We start with a minibinder of 73 residues, two helices preceded by an arginine-rich loop, which has no convincing position on its target. That target is the ferredoxin subunit of a non-heme iron oxygenase from Actinomycetota. Every structure and outcome here is computed from modelled interfaces, and none is measured.

Target: MTELTRLCALDDIDPEAGLRVDVGELRIALVRIDDDVYAIGDRCSHADVSLADGEVDVDDCAIECPKHGSLFSLTTGEPLSMPAVRPVPVYSIEVVGPDVMLRPAAADQAPDVPAQESS

Starting design: RRRRRRREGETAAERRERFERQLENHRRRAPKLLNYAEEEAEGRGEEERERIIRLYISEIILDFRALLAEFFQ

Modelled complex:
Amino acid sequence: MTELTRLCALDDIDPEAGLRVDVGELRIALVRIDDDVYAIGDRCSHADVSLADGEVDVDDCAIECPKHGSLFSLTTGEPLSMPAVRPVPVYSIEVVGPDVMLRPAAADQAPDVPAQESS
Amino acid sequence: RRRRRRREGETAAERRERFERQLENHRRRAPKLLNYAEEEAEGRGEEERERIIRLYISEIILDFRALLAEFFQ
């Protein structure tokens, strides 16, 4: 299936910056570096803050949690530094003309899984 | 994982600029990590509080050493 959902215009994302978009239940941080756009879960896995508000690390292809400084890989969603230890989901997106489009579903990324009963 | 992407064909000036950016980012992040350490330590006994703070300081130091090792490699 190739149904795409429009997230925003490419021009809505400032260079080397993040933009939060909400689609249904998904809260996504879109991050632009040069001609590339990355999409990860916007909620920091460690704290209830928006990753889209963080500083972009172009050298490590990562974004920094604005509250605690944890880096998250834009390509894998994995935390690159503590205190975060859990990844955020990574979403597949595609730029089609002027638009950033979300590919549906079946992303083979770290899932955006609510905490299972673990404690 | 701390592996950084390597930049093939990077000039000495570009490498220095990259190192300076990475160092600046490290400097900006360290206070945030220490603030979180205080937050995590809140409400714990003195021994546990000290352990938590020491863990975060060690991580900050190790990150700095990794930046140096990459640059002087």
């Amino acid at each position: 299936m190739t149904e795409l959902t429009r997230l925003c215009a490419l021009d809505d994302i400032d260079p080397e910056a993040g933009l939060r978009v909400d689609v249904g239940e998904l809260r996504i941080a879109l991050v632009r570096i040069d001609d590339d756009v990355y999409a990860i879960g916007d909620r920091c896995s460690h704290a209830d803050v928006s990753l889209a508000d963080g500083e972009v690390d172009v050298d490590d292809c990562a974004i920094e949690c604005p509250k605690h400084g944890s880096l998250f890989s834009l390509t894998t969603g994995e935390p690159l530094s503590m205190p975060a230890v859990r990844p955020v989901p990574v979403y597949s997106i595609e730029v089609v003309g002027p638009d950033v489009m979300l590919r549906p579903a079946a992303a083979d990324q770290a899932p955006d899984v609510p905490a299972q009963e673990s404690s | 994982r701390r592996r950084r992407r390597r930049r093939e064909g990077e000039t000495a000036a570009e490498r220095r600029e990259r190192f300076e950016r990475q160092l600046e980012n490290h400097r900006r992040r360290a206070p945030k990590l220490l603030n979180y350490a205080e937050e995590e330590a809140e409400g714990r006994g003195e021994e546990e509080r000290e352990r938590i703070i020491r863990l975060y300081i060690s991580e900050i130091i190790l990150d700095f050493r990794a930046l140096l090792a990459e640059f002087f490699q």

Each candidate is built on the best design so far, our working design, and compared with it. Mutations are always in the binder.

## Candidate 1

We change L to M at position 33 and Y to L at position 56, and predicted affinity roughly matches the starting design. In this model, M33 on the first helix grazes the target's H68 and M82, while L56 on the second rests against M82. These hydrophobic contacts apparently add little, and we keep neither mutation.

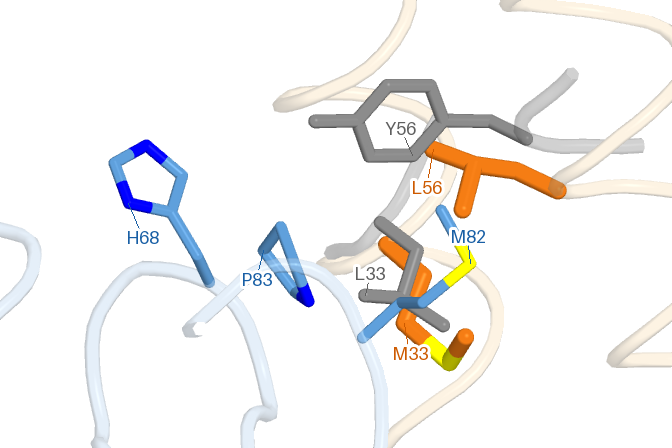
L to M at 33 and Y to L at 56 near the target's H68, M82 and P83, with old side chains gray, new ones orange and target residues blue. Throughout, dashed lines are the polar contacts of just the one model drawn; the text counts only contacts that most of the models share.

## Candidate 2

R to I at position 2, with E to P at position 8, seems to enhance predicted affinity. Both lie in the opening loop. The binder now has a defined pose, with I2 against the target's D60 and L80, while P8 makes no lasting contact. Isoleucine plausibly suits the leucine surface, and proline may restrain the loop, but we cannot separate their effects. This becomes the working design.

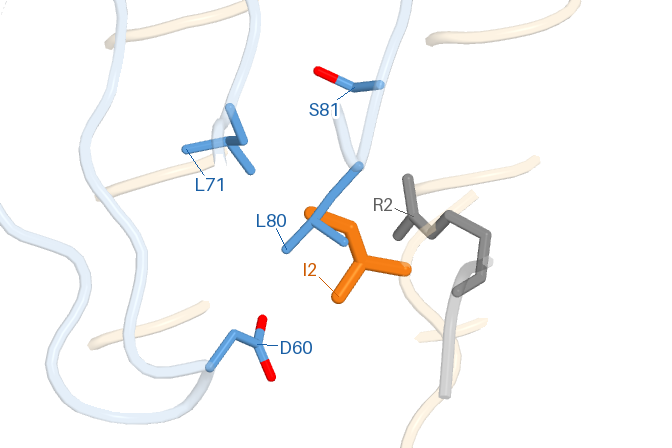
R to I at 2, with the target's D60, L71, L80 and S81.

## Candidate 3

The short version for R to Y at position 28 and R to V at position 29: likely much worse binding. In the working design, R28 lies against the target's E55 and forms a salt bridge with E64. R29 packs against the target's E64 and L71 and hydrogen-bonds to S81 and the G69 backbone. The variant has no reliable pose, perhaps because it removes two positive charges from the helix facing this acidic patch. We discard it.

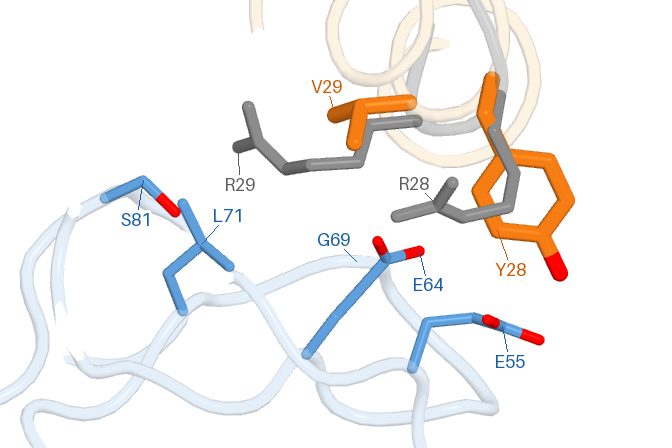
R to Y at 28 and R to V at 29, overlaid on the earlier pose, with the target's E55, E64, G69, L71 and S81.

## Candidate 4

With R to Q at position 29 and E to D at position 59, the binder is expected to bind far less avidly. Glutamine can still hydrogen-bond, but lacks arginine's charge and reach. On the second helix, the binder's E59 rests against the target's M82, and aspartate offers one less carbon for that contact. Either change could explain why the pose becomes uncertain, and both are dropped.

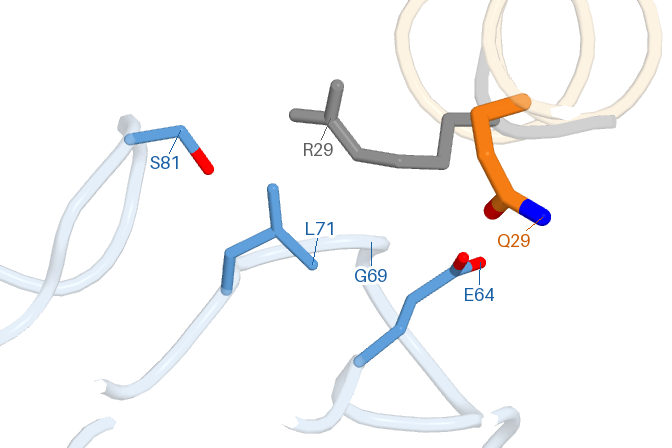
R to Q at 29, overlaid on the earlier pose, with the target's E64, G69, L71 and S81.

## Candidate 5

In the variant with L to N at position 33 and E to Q at position 59, the modelled interaction is weakened. L33 lay against the target's G69; N33 instead hydrogen-bonds to the backbone of H68 and M82. Q59 still meets M82.

The pose shifts, and the binder's R29 trades its hydrogen bonds to G69 and S81 for packing on G69 and a salt bridge with the target's D57. New polar contacts evidently need not pay for the arrangement they replace. The working design stands.

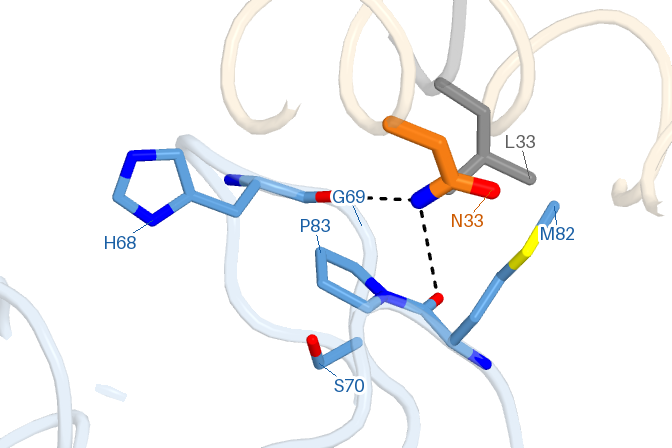
L to N at 33, with the target's H68, G69, S70, M82 and P83.

## Candidate 6

Introduced together, R to A at position 7 and R to I at position 28 are a large setback for predicted binding. From the loop, R7 hydrogen-bonds to the backbone of the target's D59 and pairs with its D60, while R28 pairs with E64. Neither hydrophobic replacement can form a salt bridge, which may be why no clear pose survives. Both arginines stay.

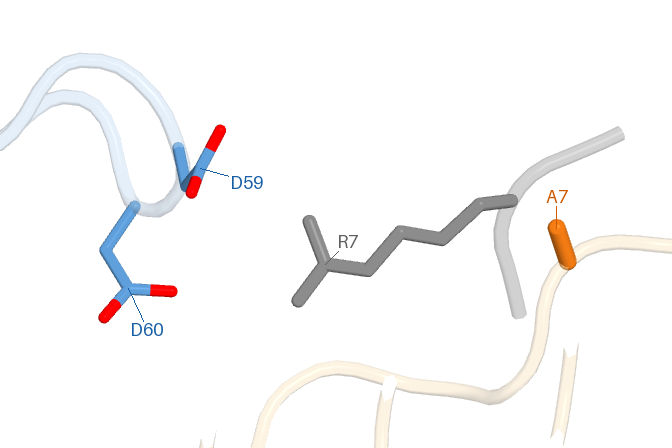
R to A at 7, with the target's D59 and D60.

## Candidate 7

Here we change R to K at position 29 and Y to R at position 36, and computed affinity falls sharply. Y36, on the first helix, hydrogen-bonds to the target's H46 and packs against H46, H68 and P83, a natural setting for an aromatic ring. Arginine gives up that ring. Lysine keeps the charge at 29, but lacks arginine's broad hydrogen-bonding head. The binder no longer settles in place, and we cannot say which loss matters more. Neither mutation is kept.

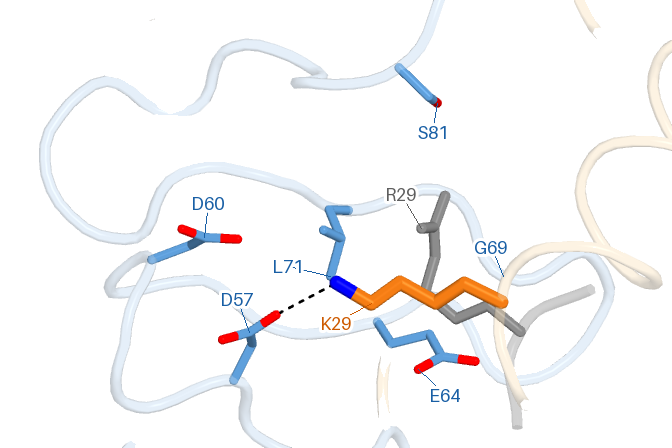
R to K at 29, with the target's D57, D60, E64, G69, L71 and S81.

## Candidate 8

K to L at position 32, with I to V at position 60, seems to diminish predicted affinity. K32 forms a salt bridge with the target's E64 and lies against G69, and leucine cannot replace that charge. The binder's I60 has no regular target contact, though shortening it could disturb packing between the helices. The pose becomes doubtful, and we set the pair aside.

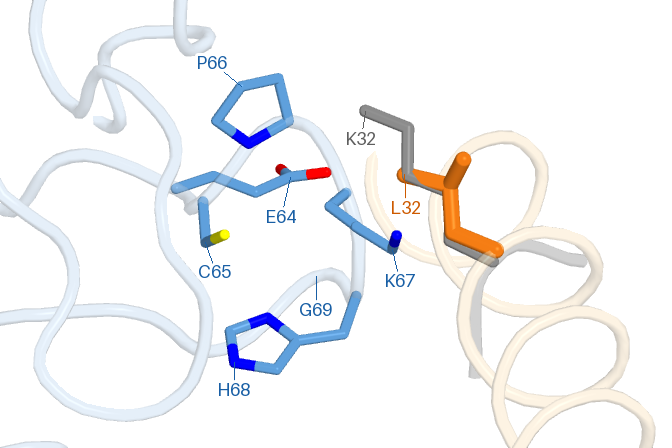
K to L at 32, with the target's E64, C65, P66, K67, H68 and G69.

## Candidate 9

The short version for R to E at position 4 and E to D at position 59: likely worse binding. R4 has no steady partner at this stage, but reversing its charge could make the loop less welcome beside the target's acidic residues. Aspartate again shortens the side chain that meets the target's M82. No dependable pose emerges, and the working design is unchanged.

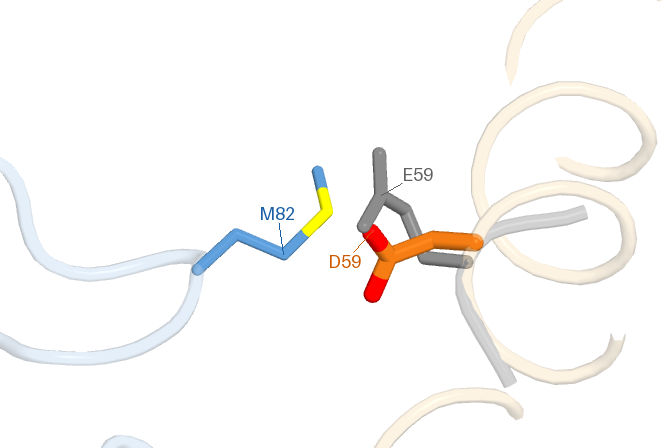
E to D at 59, overlaid on the earlier pose, with the target's M82.

## Candidate 10

With I to R at position 2 and E to P at position 59, the binder is predicted to bind much less avidly. The first mutation removes the isoleucine lying against the target's D60 and L80. The second replaces a contact to M82 with proline, which tends to break helices. Either could account for the loss of a defined pose, and we keep neither.

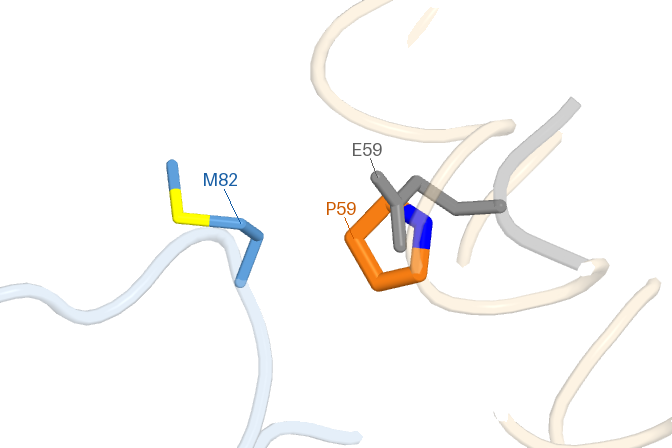
E to P at 59, with the target's M82.

## Candidate 11

In the variant with R to V at position 3 and I to T at position 57, the modelled interaction is essentially preserved. Neither the loop position nor the helix position holds a contact with the target, before or after. The binder's R4 gains a salt bridge with the target's D60, without a clear overall benefit. We stay with the working design.

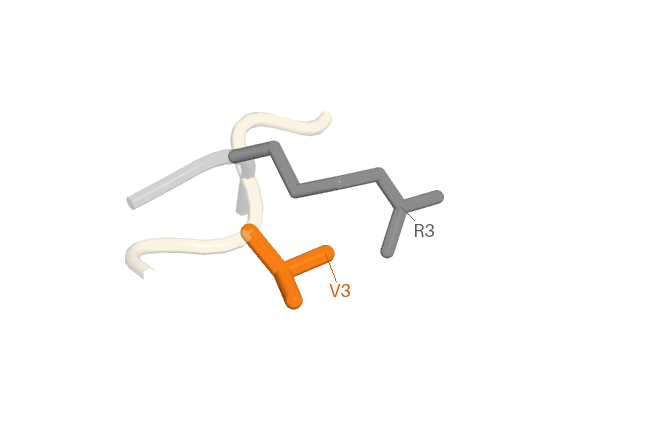
R to V at 3, with no target residue near enough to draw.

## Candidate 12

Introduced together, R to P at position 5 and D to E at position 63 are a predicted improvement for binding. Position 5 has no steady contact either way. On the second helix, the longer E63 just reaches the target's S81, where D63 had no partner.

R4 again pairs with the target's D60, but that bridge brought no clear gain in the previous candidate. Proline may help by stiffening the loop, though the contacts do not settle this. Both mutations are carried forward.

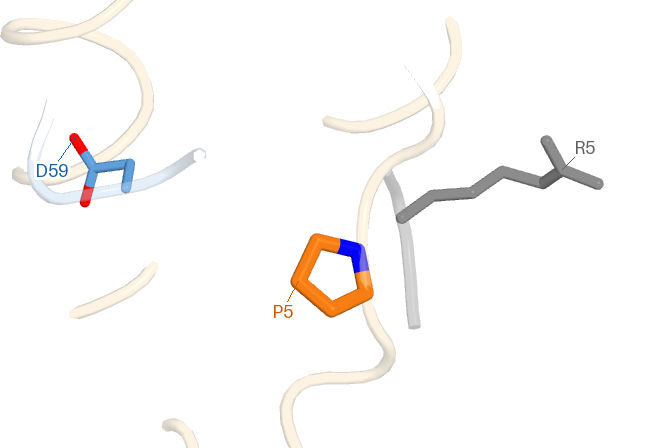
R to P at 5, with the earlier binder overlaid on the new pose, and the target's D59.

## Candidate 13

We change P to R at position 31 and L to F at position 55, and predicted affinity increases. Position 31 stays clear of the target, but removing a proline may steady the first helix. F55 meets the target's M82 as leucine did, now with an aromatic face that suits methionine.

Elsewhere, the binder's I2 picks up packing against the target's D60 and L71, and its E39 hydrogen-bonds to H68. This is our new working design.

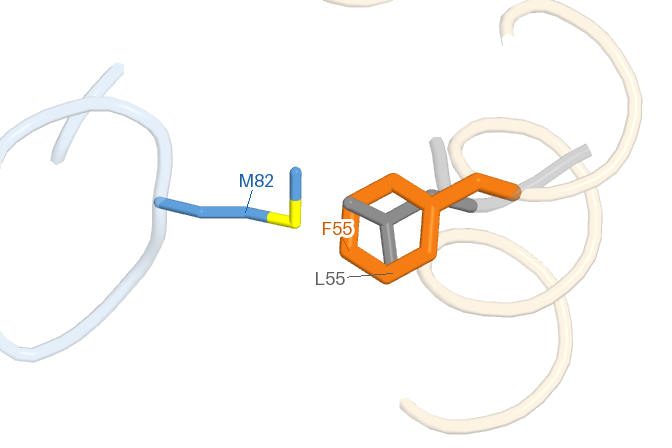
L to F at 55, with the target's M82.

## Candidate 14

I to A at position 2, with R to F at position 28, seems to diminish predicted affinity greatly. Alanine is probably too small to cover the target's D60, L71 and L80 as isoleucine does. Phenylalanine, like tyrosine and isoleucine before it at 28, cannot form the salt bridge to the target's E64. The model finds no secure placement, and both mutations are rejected.

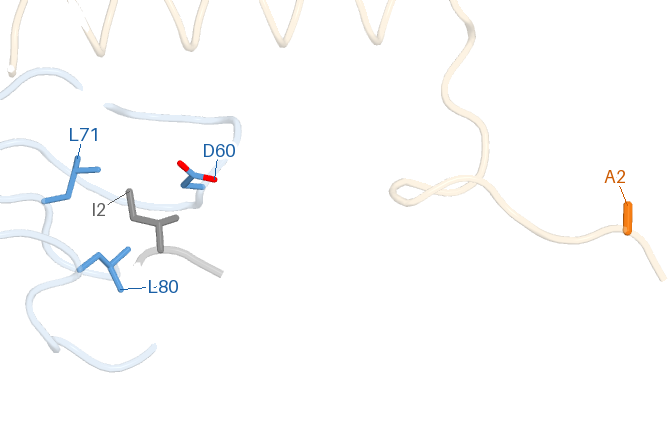
I to A at 2, overlaid on the earlier pose, with the target's D60, L71 and L80.

## Candidate 15

The short version for E to R at position 20 and F to L at position 55: likely little change in binding. Position 20 makes no lasting contact, and leucine still covers the target's M82. The binder's K32 and E39 let go of the target's H68, while Y36 packs against K67 and E39 forms a salt bridge with it.

This suggests that the earlier gain did not depend on phenylalanine, although the second mutation here prevents a clean test. We retain E20 and F55.

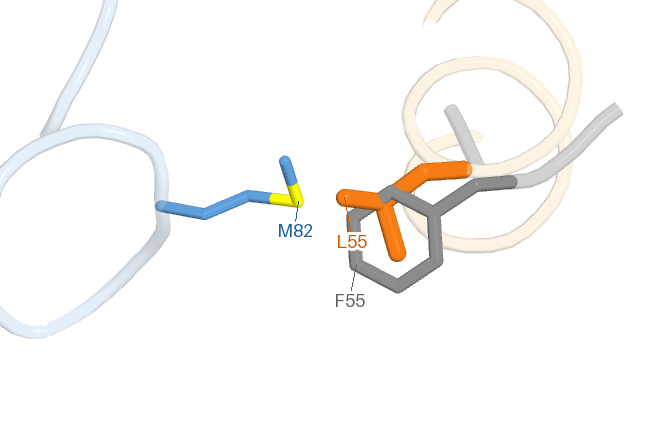
F to L at 55, with the target's M82.

## Candidate 16

With R to I at position 4 and L to Y at position 33, the binder is expected to bind far less avidly. I4 loses the salt bridge to the target's D60. Where L33 only brushed the target's H68, M82 and P83, Y33 presses against G69 and P83 and hydrogen-bonds to S81.

Meanwhile, the binder's I2 loses D60 and L71, and its E39 loses H68. The bulky ring may unsettle the fit, or the loop may miss its charge. We discard the pair.

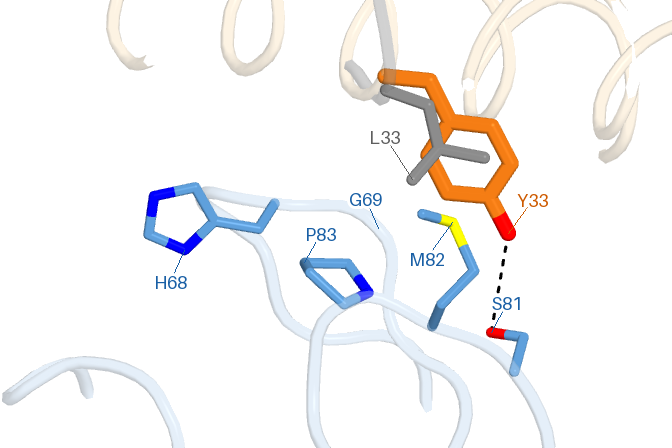
L to Y at 33, with the target's H68, G69, S81, M82 and P83.

## Candidate 17

In the variant with R to Y at position 18 and Y to N at position 36, the modelled interaction is greatly weakened. R18, on the first helix, lies against the target's D59, so tyrosine removes a positive charge beside an acid. Asparagine at 36 can hydrogen-bond, but has no ring to lay against the target's H46, H68 and P83. The pose is no longer trustworthy, and neither mutation is kept.

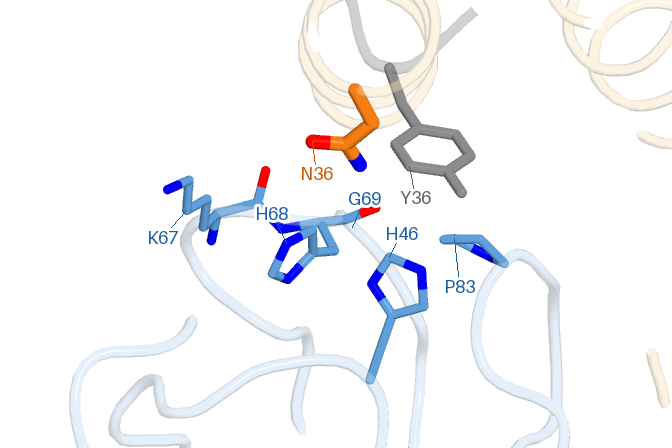
Y to N at 36, with the target's H46, K67, H68, G69 and P83.

## Candidate 18

Introduced together, E to Q at position 40 and R to I at position 65 are an improvement for predicted binding. Neither helix position has a steady target contact, before or after. The binder's R29 gains packing against the target's G69 and loses its hydrogen bond to S81. The contacts do not explain the gain, but both mutations are kept.

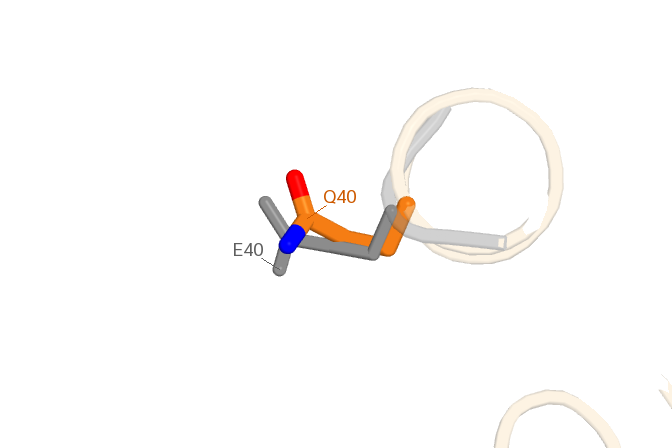
E to Q at 40, with no target residue near enough to draw.

## The resulting design

Candidate 18 is the best overall. It has a confidently modelled interface and is predicted to bind far better than the start.

Final design: RIRRPRRPGETAAERRERFERQLENHRRRARKLLNYAEEQAEGRGEEERERIIRFYISEIILEFIALLAEFFQ

It carries R to I at position 2, R to P at 5, E to P at 8, P to R at 31, E to Q at 40, L to F at 55, D to E at 63 and R to I at 65.

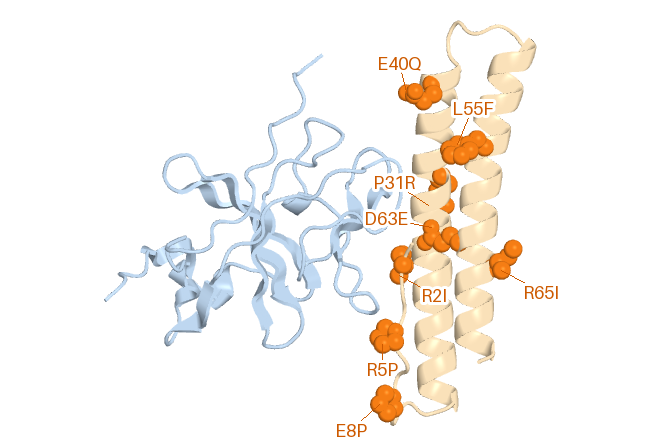
The final complex, with the target pale blue, the binder pale orange and side chains that differ from the start as orange spheres.

So what does this target want? Because the mutations came in pairs, our reading of any one position is an inference. The predictions favor positive side chains along its acidic surface: the binder's R4 and R7 at the target's D60, R18 and R21 at D59, and R28 and K32 at E64. They also favor arginine at 29, lying across the target's E64, G69 and L71, since candidates with valine, glutamine or even lysine there all fare far worse.

For packing, they favor isoleucine at binder position 2 against the target's L80, and tyrosine at 36 against H46, H68 and P83, with the binder's E39 hydrogen-bonding to H68. Around the target's M82, they favor a moderate-sized hydrophobic residue at 33, phenylalanine or leucine at 55 and glutamate at 59, with the binder's Y56 alongside.

The predictions argue against stripping those positive charges, replacing I2 or Y36, putting asparagine or tyrosine at 33, and swapping the binder's E59 for aspartate, glutamine or proline. The room for improvement appears to lie largely around this core, including in the loop and at helix positions with no steady target contact.